Substitutions in an antibody Fv modelled against a Brevundimonas DUF3297 family protein

Target, a DUF3297 family protein from Brevundimonas: MTDTLPDRLSVDPDSPFHDAEVLTRDIGVRFKGEEKTNVEEYCVSEGWVRLAVGKRVDRRGKALTVKLQGPVEPYFKQA

Starting Fv: VH: EVQLQQSGAELVRAGSSVKMSCKASGYILYNRELNWVKQRPGQGLEWIGYIIPNDGDTKYNEKFKGKTTLTVDKSSSTAYMQLRSLTSEDSAVYFCARPGFMSPRTPMAYWGQGTTLTVSS VL: DISMTQGTSSLSARLGDRVTISCRASQDIYNYVNWYQQKPDGTVSLLIYYPKYLLSGVPSRFSGSGSGTDYSLTISTLEQEDIATYFCQQKGFDPTTFGGGTKLEIK

All structures, and all gains or losses in binding, were computed rather than measured.

Round 1 introduced H:N54Y in CDR-H2 (H: and L: mark the binder's heavy and light chains, target residues are unprefixed, and each chain is numbered sequentially). The starting design, the first reference, had no reliable placement and thus no assignable contacts. The predicted verdict was reduced binding. The variant could not be placed either, leaving the loss unexplained.

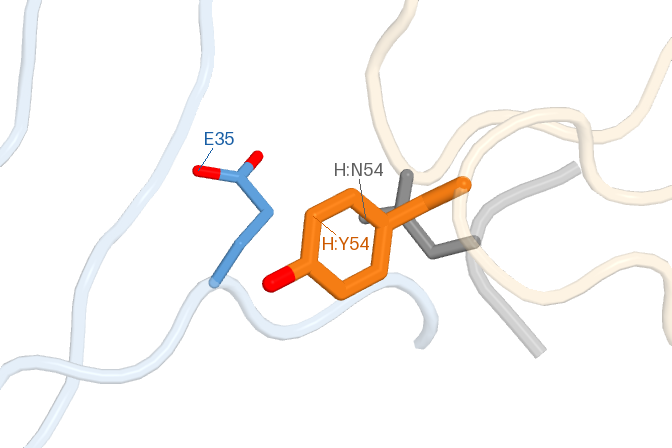
H:N54Y near Glu35, with the old side chain gray, the new one orange and target residues blue. Only one of the repeated predictions is pictured each time, with dashes for its possible hydrogen bonds; some don't hold up in repeat predictions, and the text doesn't count them.

Round 2 made H:Y27V in CDR-H1, where contacts were likewise unknown. The variant was expected to bind about as avidly as the reference. Its position remained uncertain, and it was not kept.

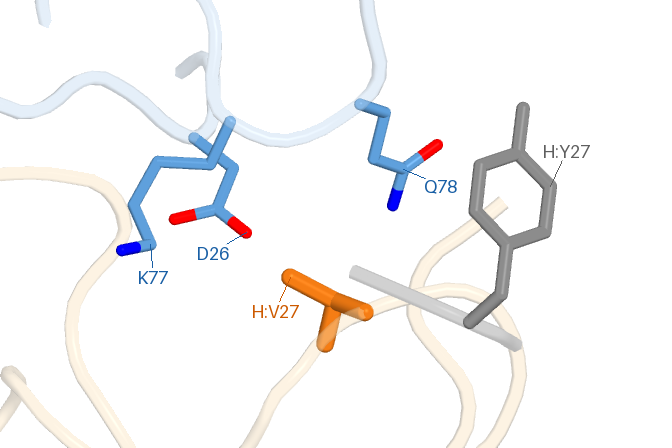
H:Y27V near Asp26, Lys77 and Gln78, with the old binder overlaid on the new pose.

Round 3 made H:G100P in CDR-H3, at a glycine without assignable contacts. With proline introduced, binding was predicted to improve greatly. The Fv now adopted a defined pose, with H:Pro100 against Thr24, perhaps because proline stiffened the loop in a suitable shape. This became the reference.

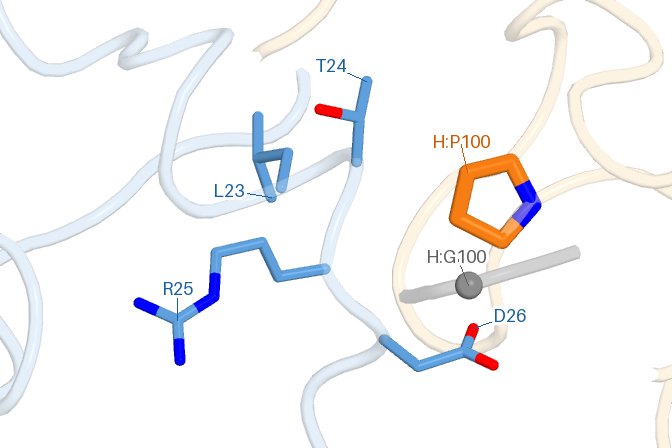
H:G100P with Leu23, Thr24, Arg25 and Asp26.

Round 4 combined H:M102A, L:Y32F and L:Y49F. H:Met102 had nestled among Leu9, Val11, Leu23, Ile27, Val39 and Tyr42, L:Tyr32 had hydrogen-bonded to the Gly61 backbone, and L:Tyr49 had bonded to His18 while touching Ala20 and Thr24. The variant showed a large loss in predicted affinity. No reliable pose remained, plausibly because a hydrophobic anchor and two hydroxyls disappeared together.

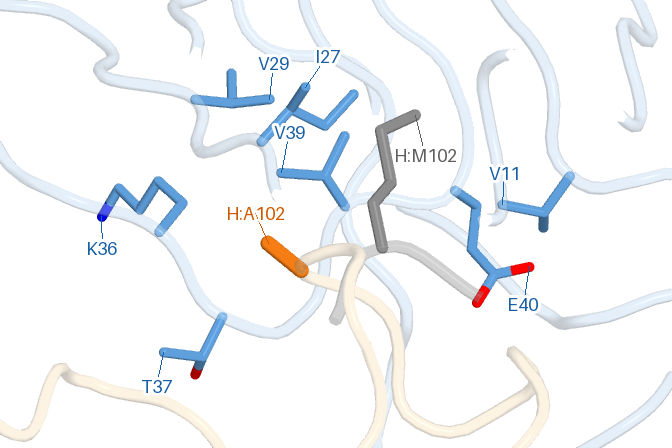
H:M102A with Val11, Ile27, Val29 and Val39.

Round 5 tried H:I52D in CDR-H2, where isoleucine had only grazed Lys55. Binding rose, according to the model. Aspartate lay against Lys55 and formed a salt bridge, probably benefiting from the complementary charge, while H:Arg32 gained contacts with Thr37, Asn38 and Glu40. The substitution was carried forward.

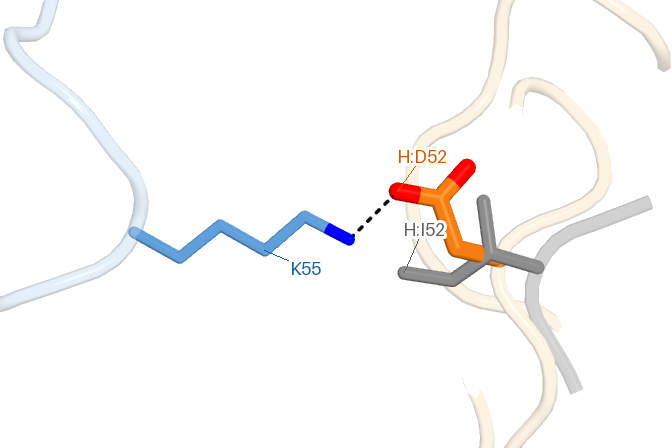
H:I52D with Lys55.

Round 6 made L:Y53H in CDR-L2, where tyrosine had hydrogen-bonded to the Pro13 backbone and rested on Pro13, His18 and Ala20. The computed verdict was greatly reduced binding. Histidine only brushed Pro13 and His18, apparently too short to cover this patch or reach the backbone.

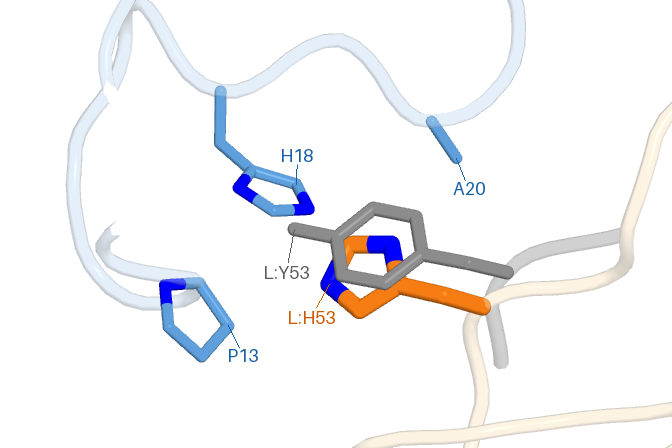
L:Y53H with Pro13, His18 and Ala20.

Round 7 combined H:F101S, H:A109Q and L:Y32N. H:Phe101 had touched Lys77 and bonded through its backbone to Asp26, H:Ala109 had lacked a steady partner, and L:Tyr32 had touched Gly61 and bonded to the Arg60 backbone. The variant was expected to bind more avidly than the reference, and replaced it. H:Ser101 kept its predecessor's contacts, settled against Asp26 and added a hydrogen bond to the Ile27 backbone. H:Gln109 bonded to the Thr24 backbone, and L:Asn32 retained the Arg60 bond. The added bonds may have helped, although no substitution could be credited individually.

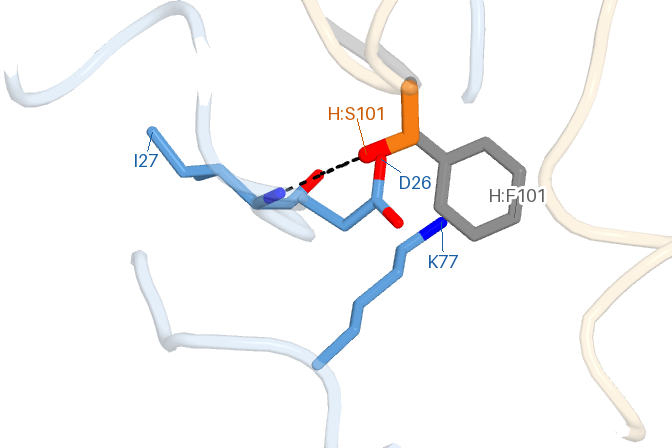
H:F101S with Asp26, Ile27 and Lys77.

Round 8 made H:R105V in CDR-H3, where arginine had paired with Glu40 and touched Ala63. With valine introduced, binding was predicted to stay about the same, and the reference stood. Valine merely skimmed Val11, Pro13 and Glu40, suggesting that the salt bridge gave little net benefit.

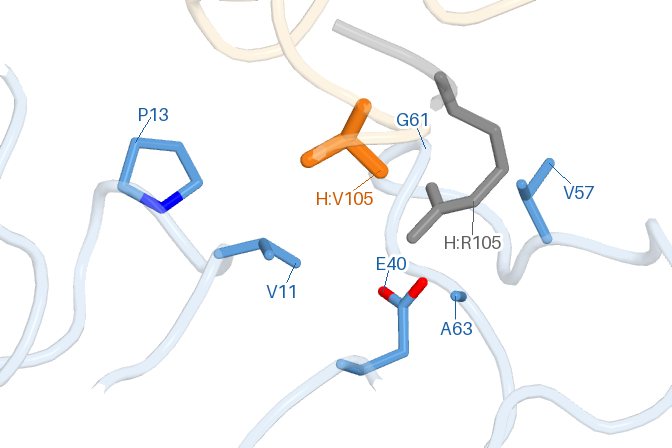
H:R105V with Val11, Pro13, Glu40 and Ala63.

Round 9 combined H:Y50V, H:N54G and H:Y110F. H:Tyr50 had leaned on Lys55, H:Asn54 had grazed Thr37, and H:Tyr110 had touched Asp26 and bonded to the Thr24 backbone. The variant lost predicted affinity. Valine and glycine made no steady contacts, and phenylalanine kept only Asp26. Either the lost lysine packing or the missing hydroxyl could have contributed.

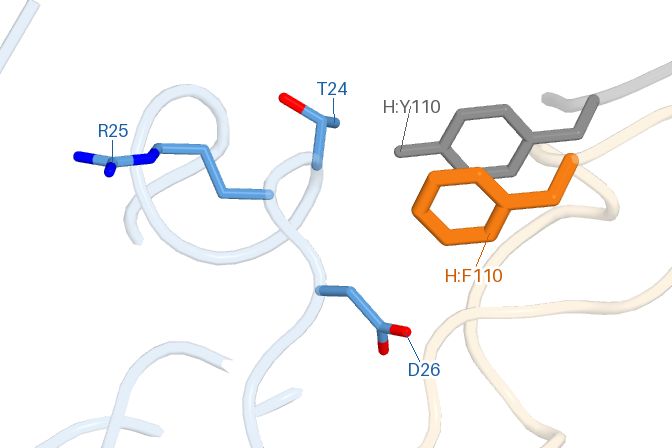
H:Y110F with Thr24, Arg25 and Asp26.

Round 10 tried H:Y30T, H:M102F and L:Y53H, at residues that had contacted Lys77, the hydrophobic patch around Ile27 and the Pro13 patch, respectively. Modelled binding dropped sharply. Phenylalanine occupied methionine's site and also reached Leu23 and Val29, but threonine and histidine made only glancing contacts. L:Y53H could have accounted for the drop alone, so the effect of phenylalanine remained unresolved.

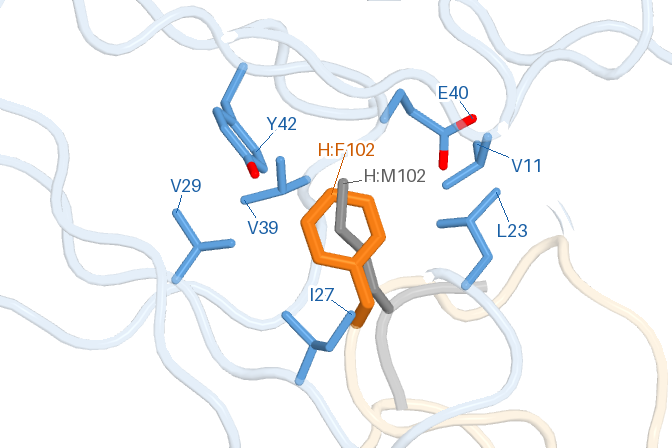
H:M102F with Val11, Leu23, Ile27, Val29, Val39 and Tyr42.

Round 11 made H:P100L, where proline had sat against Leu23 and Thr24. The predicted verdict was reduced binding. Leucine retained only Thr24. Since proline outperformed both glycine and leucine, its backbone constraint probably mattered more than bulk.

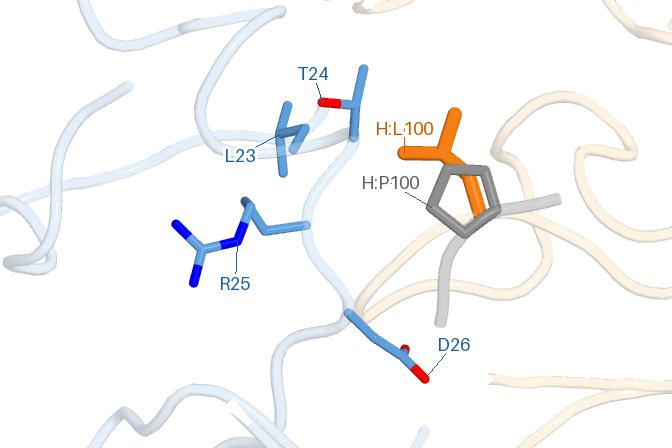
H:P100L with Leu23, Thr24, Arg25 and Asp26.

Round 12 made L:Y49L, at a framework tyrosine that had hydrogen-bonded to His18 and lain against it and Ala20. The variant was expected to bind far less avidly than the reference. Leucine touched only Thr24, presumably lacking the reach and polar tip to engage His18.

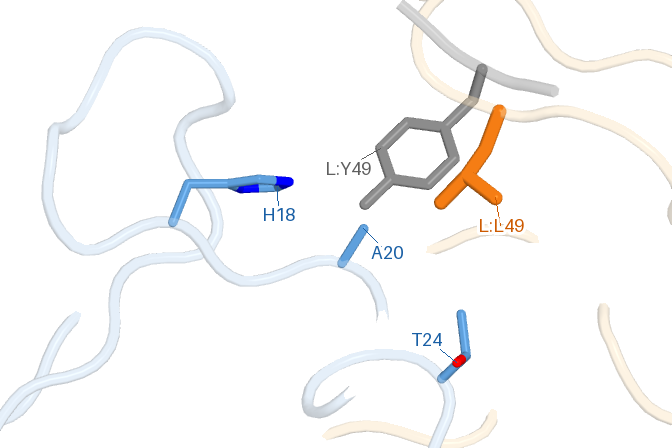
L:Y49L with His18, Ala20 and Thr24.

Round 13 made H:Y30T alone, where the CDR-H1 tyrosine had rested on Lys77. With threonine introduced, binding was predicted to change little, and the reference was retained. Threonine scarcely reached Lys77, and H:Tyr27 lost its bonds to the Gln78 and Ala79 backbones, suggesting that these C-terminal contacts were dispensable.

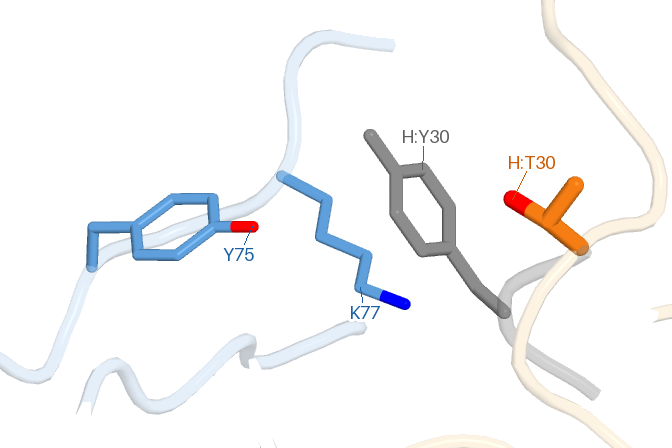
H:Y30T with Tyr75 and Lys77.

Round 14 combined H:R98Q, H:S101K and H:S103T in CDR-H3. H:Arg98 had formed a salt bridge with Asp26, H:Ser101 had engaged Asp26, Ile27 and Lys77, and H:Ser103 had brushed Val11. The variant showed a large predicted affinity loss. Threonine bonded to Glu40, but glutamine had no steady partner, and lysine lay on Ile27 and Gly28, near Lys77, without serine's hydrogen bonds. Lost Asp26 interactions and charge repulsion were plausible causes that could not be separated.

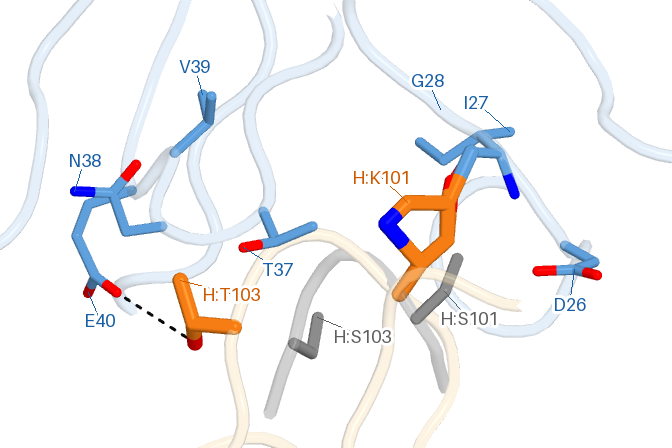
H:S101K and H:S103T with Asp26, Ile27, Gly28 and Glu40.

Round 15 tried H:Y30T, L:Y30L and L:Y53H. These tyrosines had contacted, respectively, Lys77, the Arg59 and Arg60 pair, and the Pro13 patch. Binding fell in the model. Threonine hydrogen-bonded to Lys77 and leucine kept both arginine contacts, whereas histidine again lost the Pro13 bond, making it the likeliest cause. The contacts did not establish why the loss was milder than with L:Y53H alone.

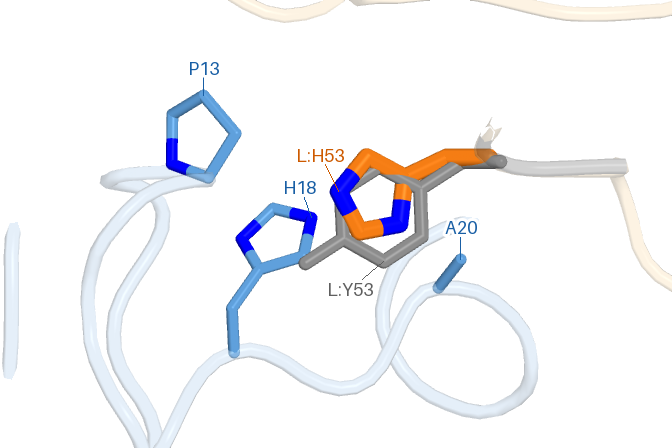
L:Y53H with Pro13, His18 and Ala20.

Round 16 made L:Y50I in CDR-L2, where tyrosine had covered Pro13 and Asp14 and hydrogen-bonded to the latter. The computed verdict was greatly reduced binding. Isoleucine kept only Pro13, and its inability to donate a hydrogen bond to the carboxylate probably contributed.

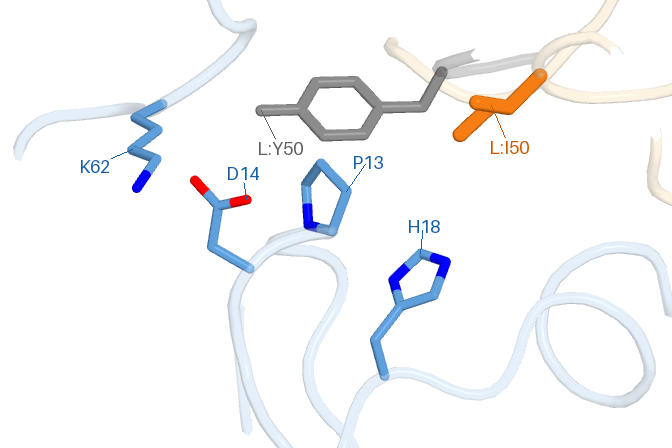
L:Y50I with Pro13, Asp14, His18 and Lys62.

Round 17 made L:Y30N in CDR-L1, where tyrosine had lain against Arg59 and Arg60. The variant was expected to bind less avidly than the reference. Asparagine hardly touched either, and L:Asn32 and L:Phe93 also lost their hold on that loop. A larger nonpolar surface seemed better suited to the long arginine side chains.

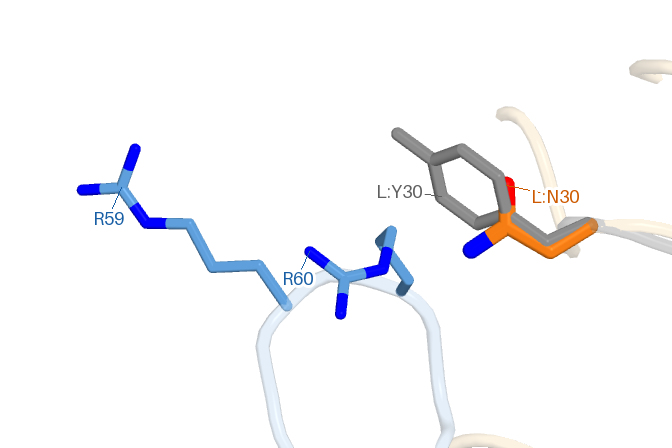
L:Y30N with Arg59 and Arg60.

Round 18 made L:Y49F, at the tyrosine that had bonded to His18 and touched Ala20. With phenylalanine introduced, binding was predicted to weaken. The ring contacted Ala20 and Thr24 but no longer His18. The loss was smaller than with leucine, suggesting that both ring and hydroxyl contributed.

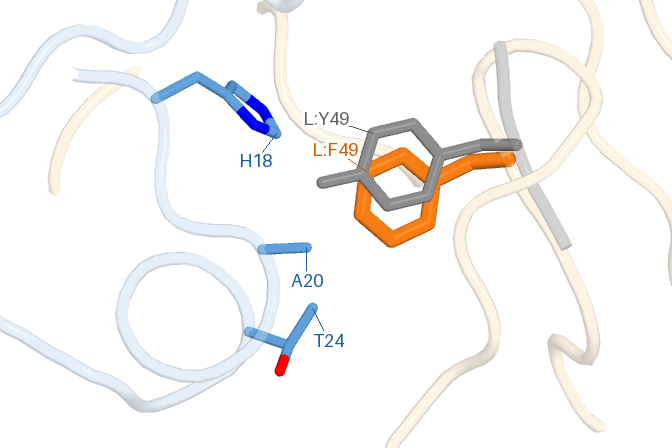
L:Y49F with His18, Ala20 and Thr24.

The best design was the reference from round 7, carrying H:I52D, H:G100P, H:F101S, H:A109Q and L:Y32N. Its predicted binding far exceeded that of the starting Fv, and its interface was modelled with moderate confidence.

Final Fv: VH: EVQLQQSGAELVRAGSSVKMSCKASGYILYNRELNWVKQRPGQGLEWIGYIDPNDGDTKYNEKFKGKTTLTVDKSSSTAYMQLRSLTSEDSAVYFCARPPSMSPRTPMQYWGQGTTLTVSS VL: DISMTQGTSSLSARLGDRVTISCRASQDIYNNVNWYQQKPDGTVSLLIYYPKYLLSGVPSRFSGSGSGTDYSLTISTLEQEDIATYFCQQKGFDPTTFGGGTKLEIK

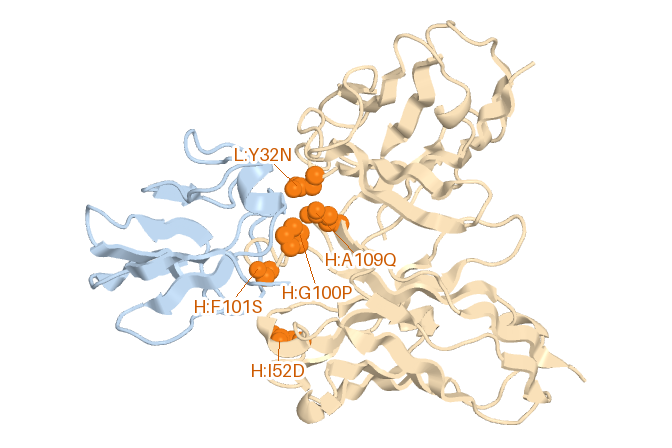
The final complex, with the target pale blue, the binder pale orange and side chains that differ from the start as orange spheres.

Overall, the predictions favored proline at H:100 against Leu23 and Thr24, aspartate at H:52 opposite Lys55, and tyrosines at L:49, L:50 and L:53, whose rings and hydroxyls suited His18, Asp14 and Pro13, respectively. They also favored a bulky side chain at L:30 beside Arg59 and Arg60. Combined substitutions gave less direct support for a large hydrophobic residue at H:102, arginine at H:98 facing Asp26, and hydrogen-bonding side chains at H:101, H:109 and H:110 along the Thr24 to Ile27 backbone. H:27, H:30 and H:105 each tolerated the replacement tried, although H:27 was tested only before a pose emerged. The predictions argued against shortening the tyrosines at L:49, L:50 and L:53 or removing their hydroxyls, against glycine or leucine at H:100 and asparagine at L:30, and, more tentatively, against a positive charge at H:101 beside Lys77.